Researcher: The target is Stage III sporulation protein D from Clostridia: MKEYICNRVIDSARFVIDSGCTVREAAAHFNISKSTVHTDLTKRLYSIDLSLYHEVRIILEKNLAERHIRGGESTKNKYLN

The starting antibody Fv is: VH: QVQLVQSGAEVKKPGSSVKVSCKASGGTLNTFIISWVRQAPGQGLEWMGWIDPLFGPPNYAQKFQGRVIITADESSNTAYMELNSLKSEDTAVYYCAKVEILLDKETKRFIGLVIDIWGQGTMVTVSS VL: DIVLTQTPLSLPVSLGDQASISCRSSQSLLSSNGYNPLHWYLQKPGQSPKLLIYKASDRYSGVPDRFSGSGSGTDFTLKISRVEAEDLGVYFCSQLNVDYPITFGAGTKLELK

Modelled complex:
Amino acid sequence: MKEYICNRVIDSARFVIDSGCTVREAAAHFNISKSTVHTDLTKRLYSIDLSLYHEVRIILEKNLAERHIRGGESTKNKYLN
Amino acid sequence: QVQLVQSGAEVKKPGSSVKVSCKASGGTLNTFIISWVRQAPGQGLEWMGWIDPLFGPPNYAQKFQGRVIITADESSNTAYMELNSLKSEDTAVYYCAKVEILLDKETKRFIGLVIDIWGQGTMVTVSS
Amino acid sequence: DIVLTQTPLSLPVSLGDQASISCRSSQSLLSSNGYNPLHWYLQKPGQSPKLLIYKASDRYSGVPDRFSGSGSGTDFTLKISRVEAEDLGVYFCSQLNVDYPITFGAGTKLELK
């Protein structure tokens, strides 16, 4: 994988984790397509940094739950951790 | 409380296919990571593949690549595993299982994964 | 793939005995943040597996304190301080690190003498 692609993927992952933003918001921030950010975070990130991959997954799950449950309720499994 | 309820036992002939369902209750399947694991009689547990509907298409264990199809249906809150070209050695109990991501409570850094909820299992018998 | 080796494969006990089951990993499971994502399951006869211990030593909700897990890196142990009849069955260790495949130990059957 080319270095500029790895850097783009890591930058997108870090931004999503730090800001809690959606895929669409990250795409707008970096001025790249939503499908590119989605592929970067769901496919490419797996081979680059598995810890970031799972951390991004939690943010995306939390964002989905917060759209359904106003007030920002956690989507984390409260029986574990 | 999340529960996974699987379809009933099946008896199949060699060369046929089986499709096992796994219905979630107490949560939204589309937010779960679902693994499929089988257990042949008197043997241990064998991972077949997983699906994360939030992230897209399933991933399959190398041994099952080309024979297994794992899907999820948001509208019925149900995951499915289809195994094609059945052989007698495919006789097993098939489980769906929910995978949970573990984070450090304070740092929010990734720790690892765990299966926390198992379906009740579906016996599939392949015989002529 | 990470291979988990359990010993013993069969553990005959009397009720009230202490039991100890070993799981050895072909690679270290110790993460950079100091955790071991090694888990223990009990499968009672005719039932699906149930989670007992996760992250090597944390008891899952509703699991009695007679169950304890320990170890780090490659060597892990599950102990039962006083075996009860409801504890009989097959114990599996499992690793679910950052990578697939998920792997399981071959199991240890805890059974009456």

Modeller: All structures and binding effects here are computed, not measured.

Researcher: Numbering each chain sequentially, with H: for heavy, L: for light and no prefix for the target, the first trial is H:P58→T. This CDR-H2 proline has no steady target contact. How would the change affect engagement?

Modeller: Predicted engagement is about the same, so the baseline stays. The threonine grazes Y46, and the pose shifts, trading some contacts for others.

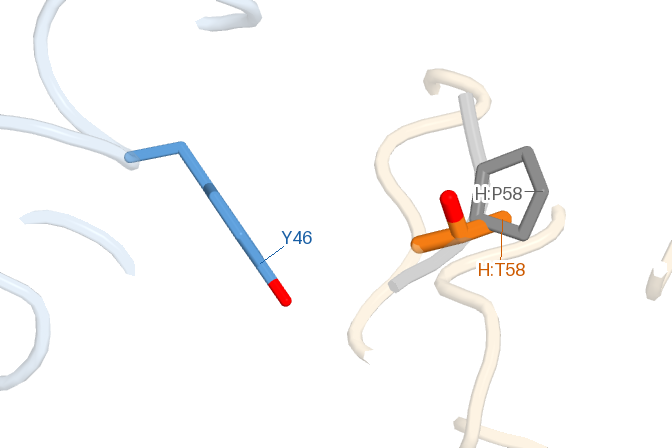
H:P58→T near target Y46, with the old side chain gray, the new one orange and target residues blue. The close-ups each come from a single predicted structure, whose polar contacts are dashed; only those that persist from model to model count as bonds in the text.

Researcher: In CDR-L3, L:D99 rests against L50 and L:Y100 brushes Y46. Is L:D99→N + L:Y100→D an upgrade or a downgrade?

Modeller: A large predicted downgrade, with no reliable pose. Moving the negative charge and removing a ring may disturb this loop, but the two effects can't be separated.

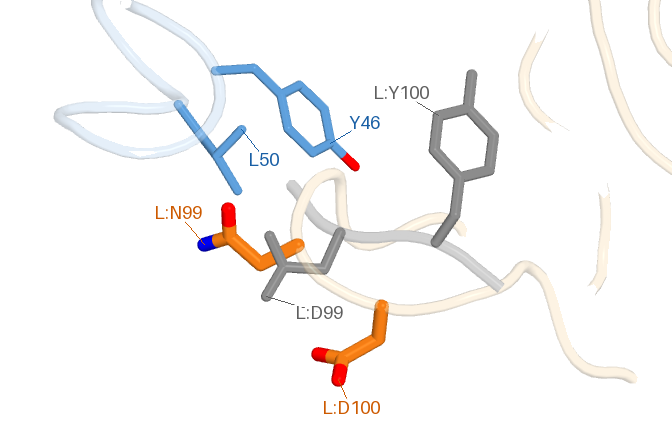
L:D99→N + L:Y100→D with target Y46 and L50.

Researcher: In CDR-H2, H:D52 forms a salt bridge with R57, and H:F55 lies against T42, Y53, R57 and L60. Would H:D52→I + H:F55→S bind less well?

Modeller: Yes, far less well in the prediction, and its placement is uncertain. Losing both a charge partner for R57 and a broad nonpolar contact probably removes an anchor.

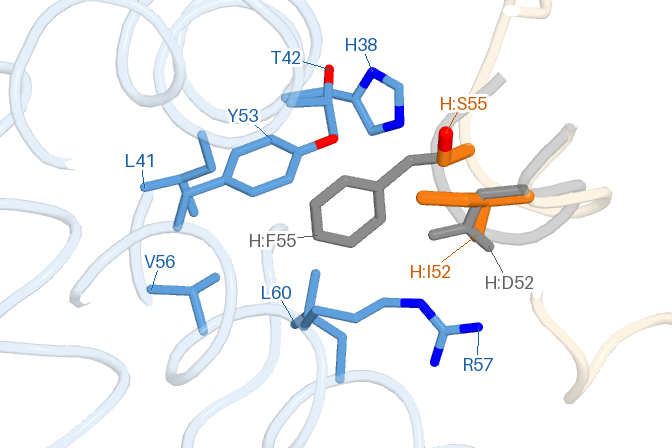
H:D52→I + H:F55→S with target T42, Y53, R57 and L60.

Researcher: H:I33, in CDR-H1, only skims R57, and H:P58 has no lasting contact. Does H:I33→L + H:P58→T hurt binding?

Modeller: No, it is predicted to help, and this becomes the baseline. Leucine lightly touches H54 and R57. In a shifted pose, H:W50 hydrogen-bonds to Y46, H:D52 to Y53, and the backbone bond to R57 passes from H:T31 to H:N30. Threonine alone was neutral and already brought the latter two bonds, so leucine probably makes the difference, alone or with it.

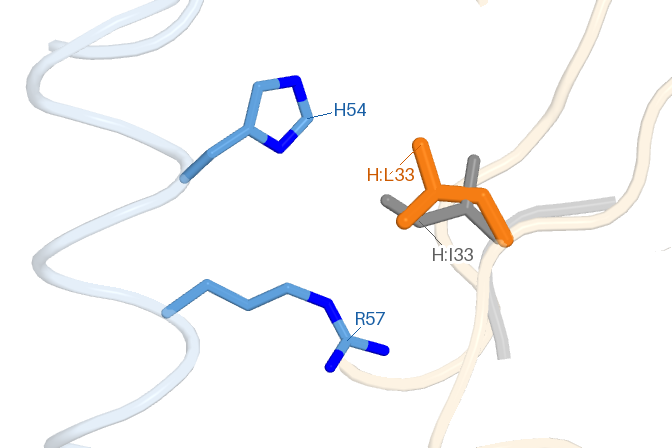
The H:I33→L change with target H54 and R57.

Researcher: H:W50 now bonds to Y46, while H:D52 holds Y53 and R57. What does H:W50→Y + H:D52→G do to engagement?

Modeller: It sharply weakens predicted engagement, leaving no dependable pose. Glycine can supply neither of aspartate's side-chain bonds and may loosen the loop, though the tyrosine could share the blame.

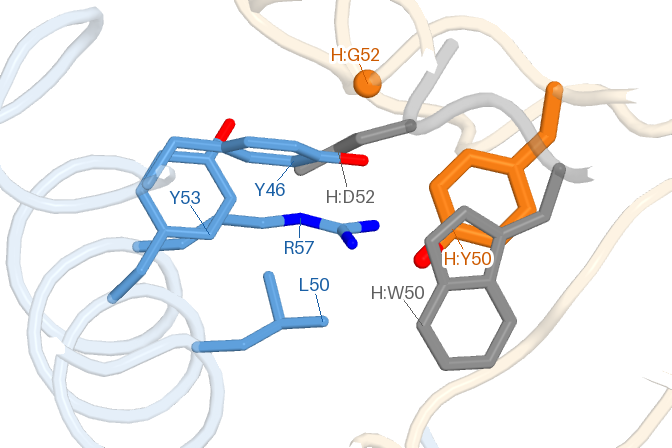
H:W50→Y + H:D52→G with target Y46, Y53 and R57.

Researcher: H:I101, in CDR-H3, sits against H54 and I58. Is H:I101→W a step up or down?

Modeller: A predicted step up, and the new baseline. Tryptophan keeps both contacts, reaches R57 and Y79, and hydrogen-bonds to H54. Its broad ring and NH group seem suited to this partly polar helix face. H:T31 and H:E100 also pick up K78, although H:L103 leaves I58 and H:F110 loses its backbone bond to E55.

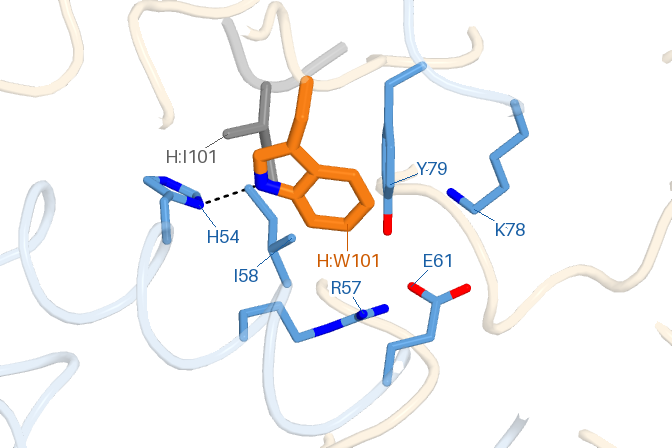
H:I101→W with target H54, R57, I58 and Y79.

Researcher: Further along that loop, H:L103 meets Y79 and makes a backbone bond with L80, while H:K105 touches N81. Would H:L103→H + H:K105→T bind less well?

Modeller: Yes, it is expected to bind much less well. Histidine only grazes I58, threonine finds no steady partner, and the bonds to K78 disappear. The pair seems to release the target's C-terminal end.

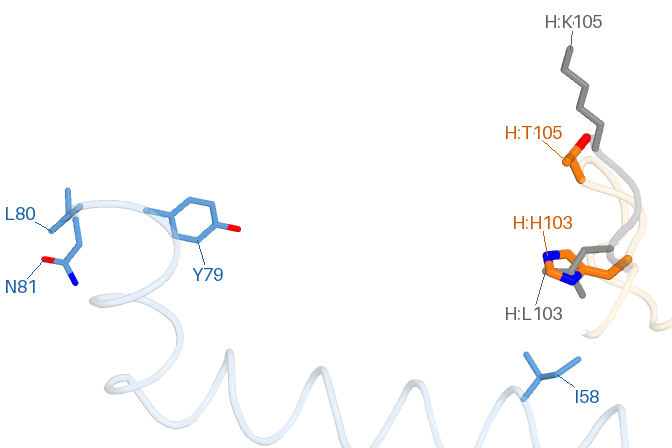
H:L103→H + H:K105→T with target I58, Y79, L80 and N81.

Researcher: L:D58, in CDR-L2, just reaches N81. Does L:D58→E harm binding?

Modeller: No, computed binding is essentially unchanged, and the baseline stands. Glutamate keeps the charge and loses a faint contact that probably contributed little.

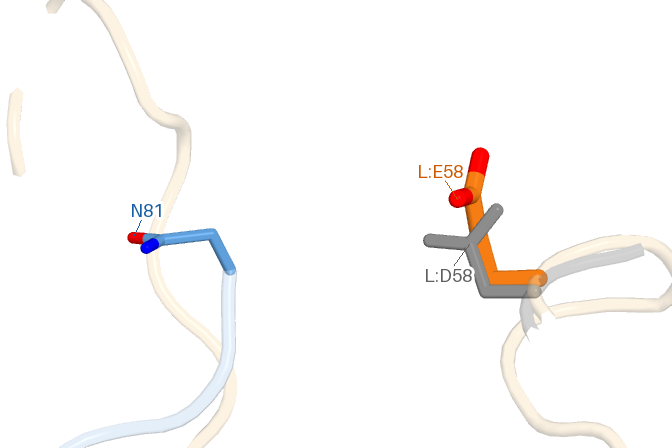
L:D58→E near target N81.

Researcher: H:V114, in CDR-H3, brushes L80. How would H:V114→A alter engagement?

Modeller: Predicted engagement hardly moves, so valine stays. Alanine also brushes L80, suggesting the extra bulk does little for the interface.

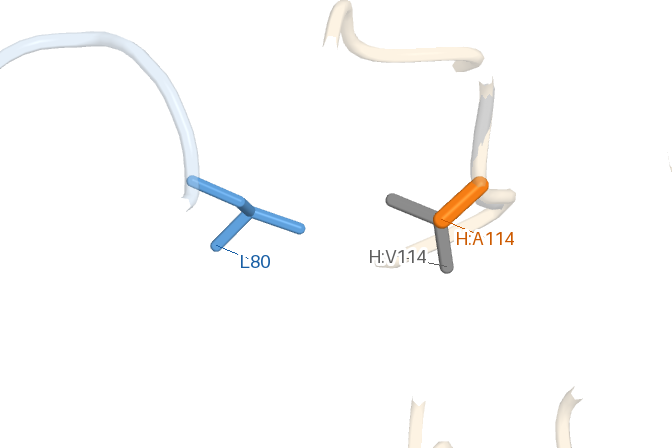
H:V114→A near target L80.

Researcher: In the current baseline, H:W50 touches Y46 and H54 only lightly. Is H:W50→M an upgrade or a downgrade?

Modeller: A predicted upgrade, which is carried forward. Methionine merely grazes Y46, so the contacts don't explain the gain. A slimmer, flexible side chain may fit more easily here.

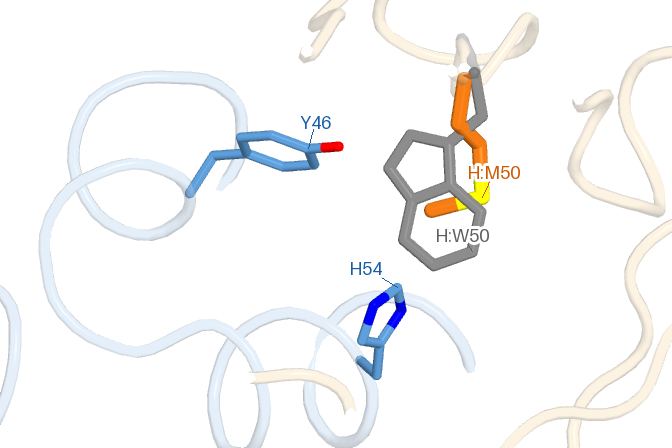
H:W50→M with target Y46 and H54.

Researcher: H:P57, in CDR-H2, nestles against Y46 and Y53. Would H:P57→S bind less well?

Modeller: Yes, the prediction is for weaker binding. Serine keeps Y46 and hydrogen-bonds to the T42 backbone, but loses Y53. That bond apparently can't replace proline's rigidity and its fit against two aromatic rings.

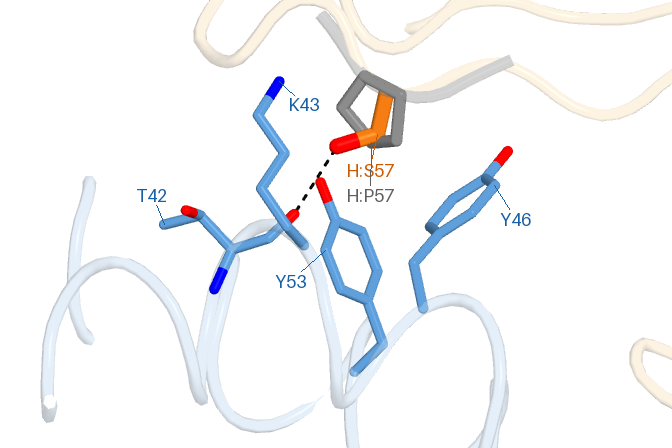
H:P57→S with target T42, Y46 and Y53.

Researcher: H:L33 skims H54. H:F55 contacts T42, R57 and L60, with a backbone bond to K43. Does H:L33→P + H:F55→Y hurt?

Modeller: Yes, it badly hurts predicted binding. Tyrosine keeps those contacts and adds H38, and proline still skims H54, but H:T31 loses E61 and H:L54 loses L64. Proline may distort CDR-H1, or the added hydroxyl may displace CDR-H2; this trial can't say which.

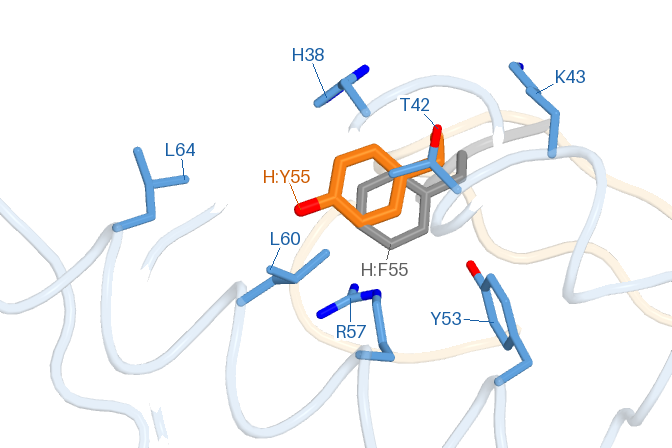
The H:F55→Y change with target H38, T42, K43, R57 and L60.

Researcher: What would H:L33→N do to engagement, given leucine's light touch on H54?

Modeller: It greatly weakens predicted engagement. Asparagine hydrogen-bonds to Y46 and H54, yet the same E61 and L64 contacts go, and H:F55 leaves R57. Leucine's shape and nonpolar character may help seat the neighboring loops, which matters more than the added bonds.

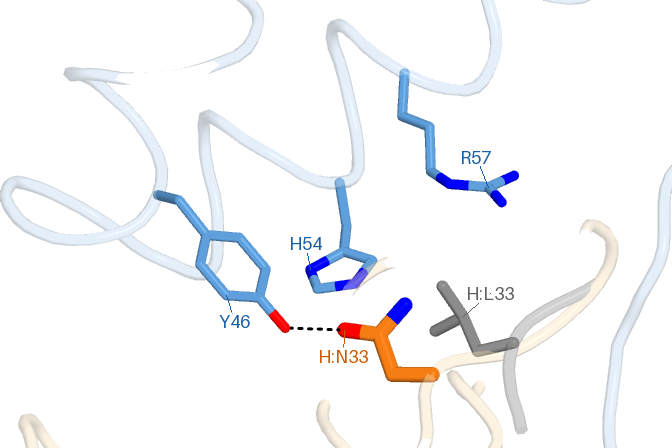
H:L33→N with target Y46, H54 and R57.

Researcher: Is H:F55→L, replacing the ring against T42, R57 and L60, a gain or a loss?

Modeller: A predicted loss. Leucine keeps those three and adds Y53, but the backbone bond to K43 goes and H:L54 slips off L64. Being nonpolar seems insufficient; phenylalanine's size and flatness probably position the loop better.

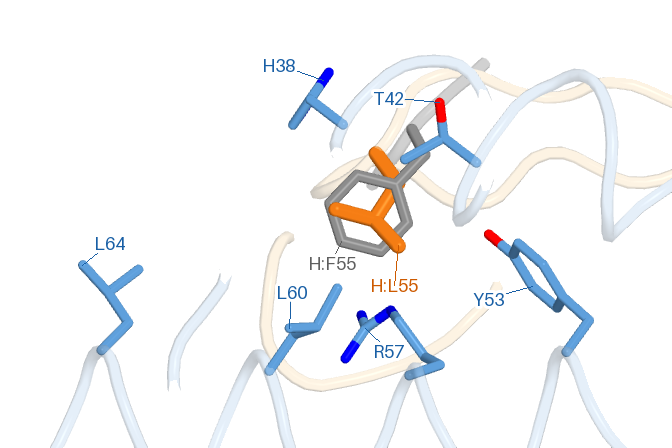
H:F55→L with target T42, Y53, R57 and L60.

Researcher: H:L54 lies against R57 and L64, beside H:F55 on T42, R57 and L60. Would H:L54→I + H:F55→V bind less well?

Modeller: Yes, predicted binding is far poorer, with no settled pose. Both replacements branch next to the backbone, which may strain this turn, and valine has much less reach than phenylalanine.

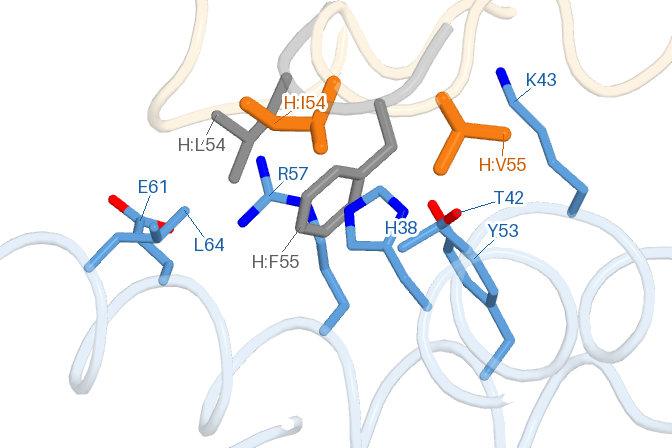
H:L54→I + H:F55→V with target T42, R57 and L64.

Researcher: Which design is best overall?

Modeller: The one carrying H:I33→L + H:W50→M + H:P58→T + H:I101→W. It is predicted to bind far better than the start, with a confidently modelled interface: VH: QVQLVQSGAEVKKPGSSVKVSCKASGGTLNTFLISWVRQAPGQGLEWMGMIDPLFGPTNYAQKFQGRVIITADESSNTAYMELNSLKSEDTAVYYCAKVEWLLDKETKRFIGLVIDIWGQGTMVTVSS VL: DIVLTQTPLSLPVSLGDQASISCRSSQSLLSSNGYNPLHWYLQKPGQSPKLLIYKASDRYSGVPDRFSGSGSGTDFTLKISRVEAEDLGVYFCSQLNVDYPITFGAGTKLELK

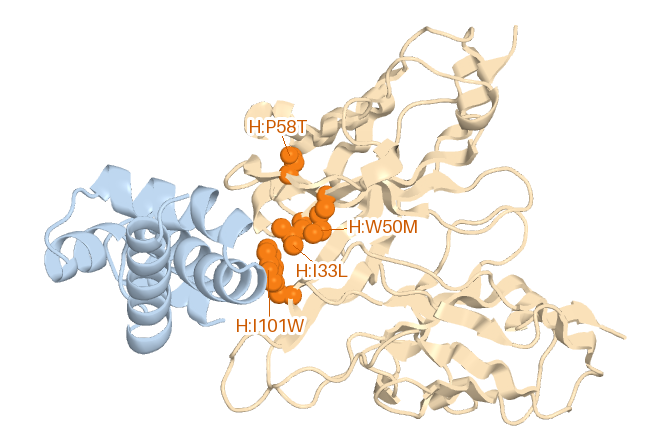
The final complex, with the target pale blue, the binder pale orange and side chains that differ from the start as orange spheres.

Researcher: What does this target want from a binder?

Modeller: The predictions favor covering its helical surface around Y46, Y53, H54 and R57. In CDR-H2, that means an acid at H:52 for R57 and Y53, leucine at H:54 against R57 and L64, phenylalanine at H:55 against T42 and L60, and proline at H:57 against both tyrosines. Support for H:52 and H:54 comes only from contacts and paired changes.

In CDR-H3, they favor tryptophan at H:101, covering H54, R57 and I58 while donating a hydrogen bond. H:R109 pairs with E55, H:F110 and H:L113 flank H54, and L:V98 covers L50, though these were never varied. Contacts with K78 through N81 are less certain, since they are absent from the final interface.

At the margins, leucine is favored at H:33 and methionine at H:50, despite little direct contact. Avoid shrinking H:F55, removing H:D52's charge, or trading well-fitted nonpolar residues for small polar ones: at H:33 and H:57, new hydrogen bonds come with weaker predicted binding.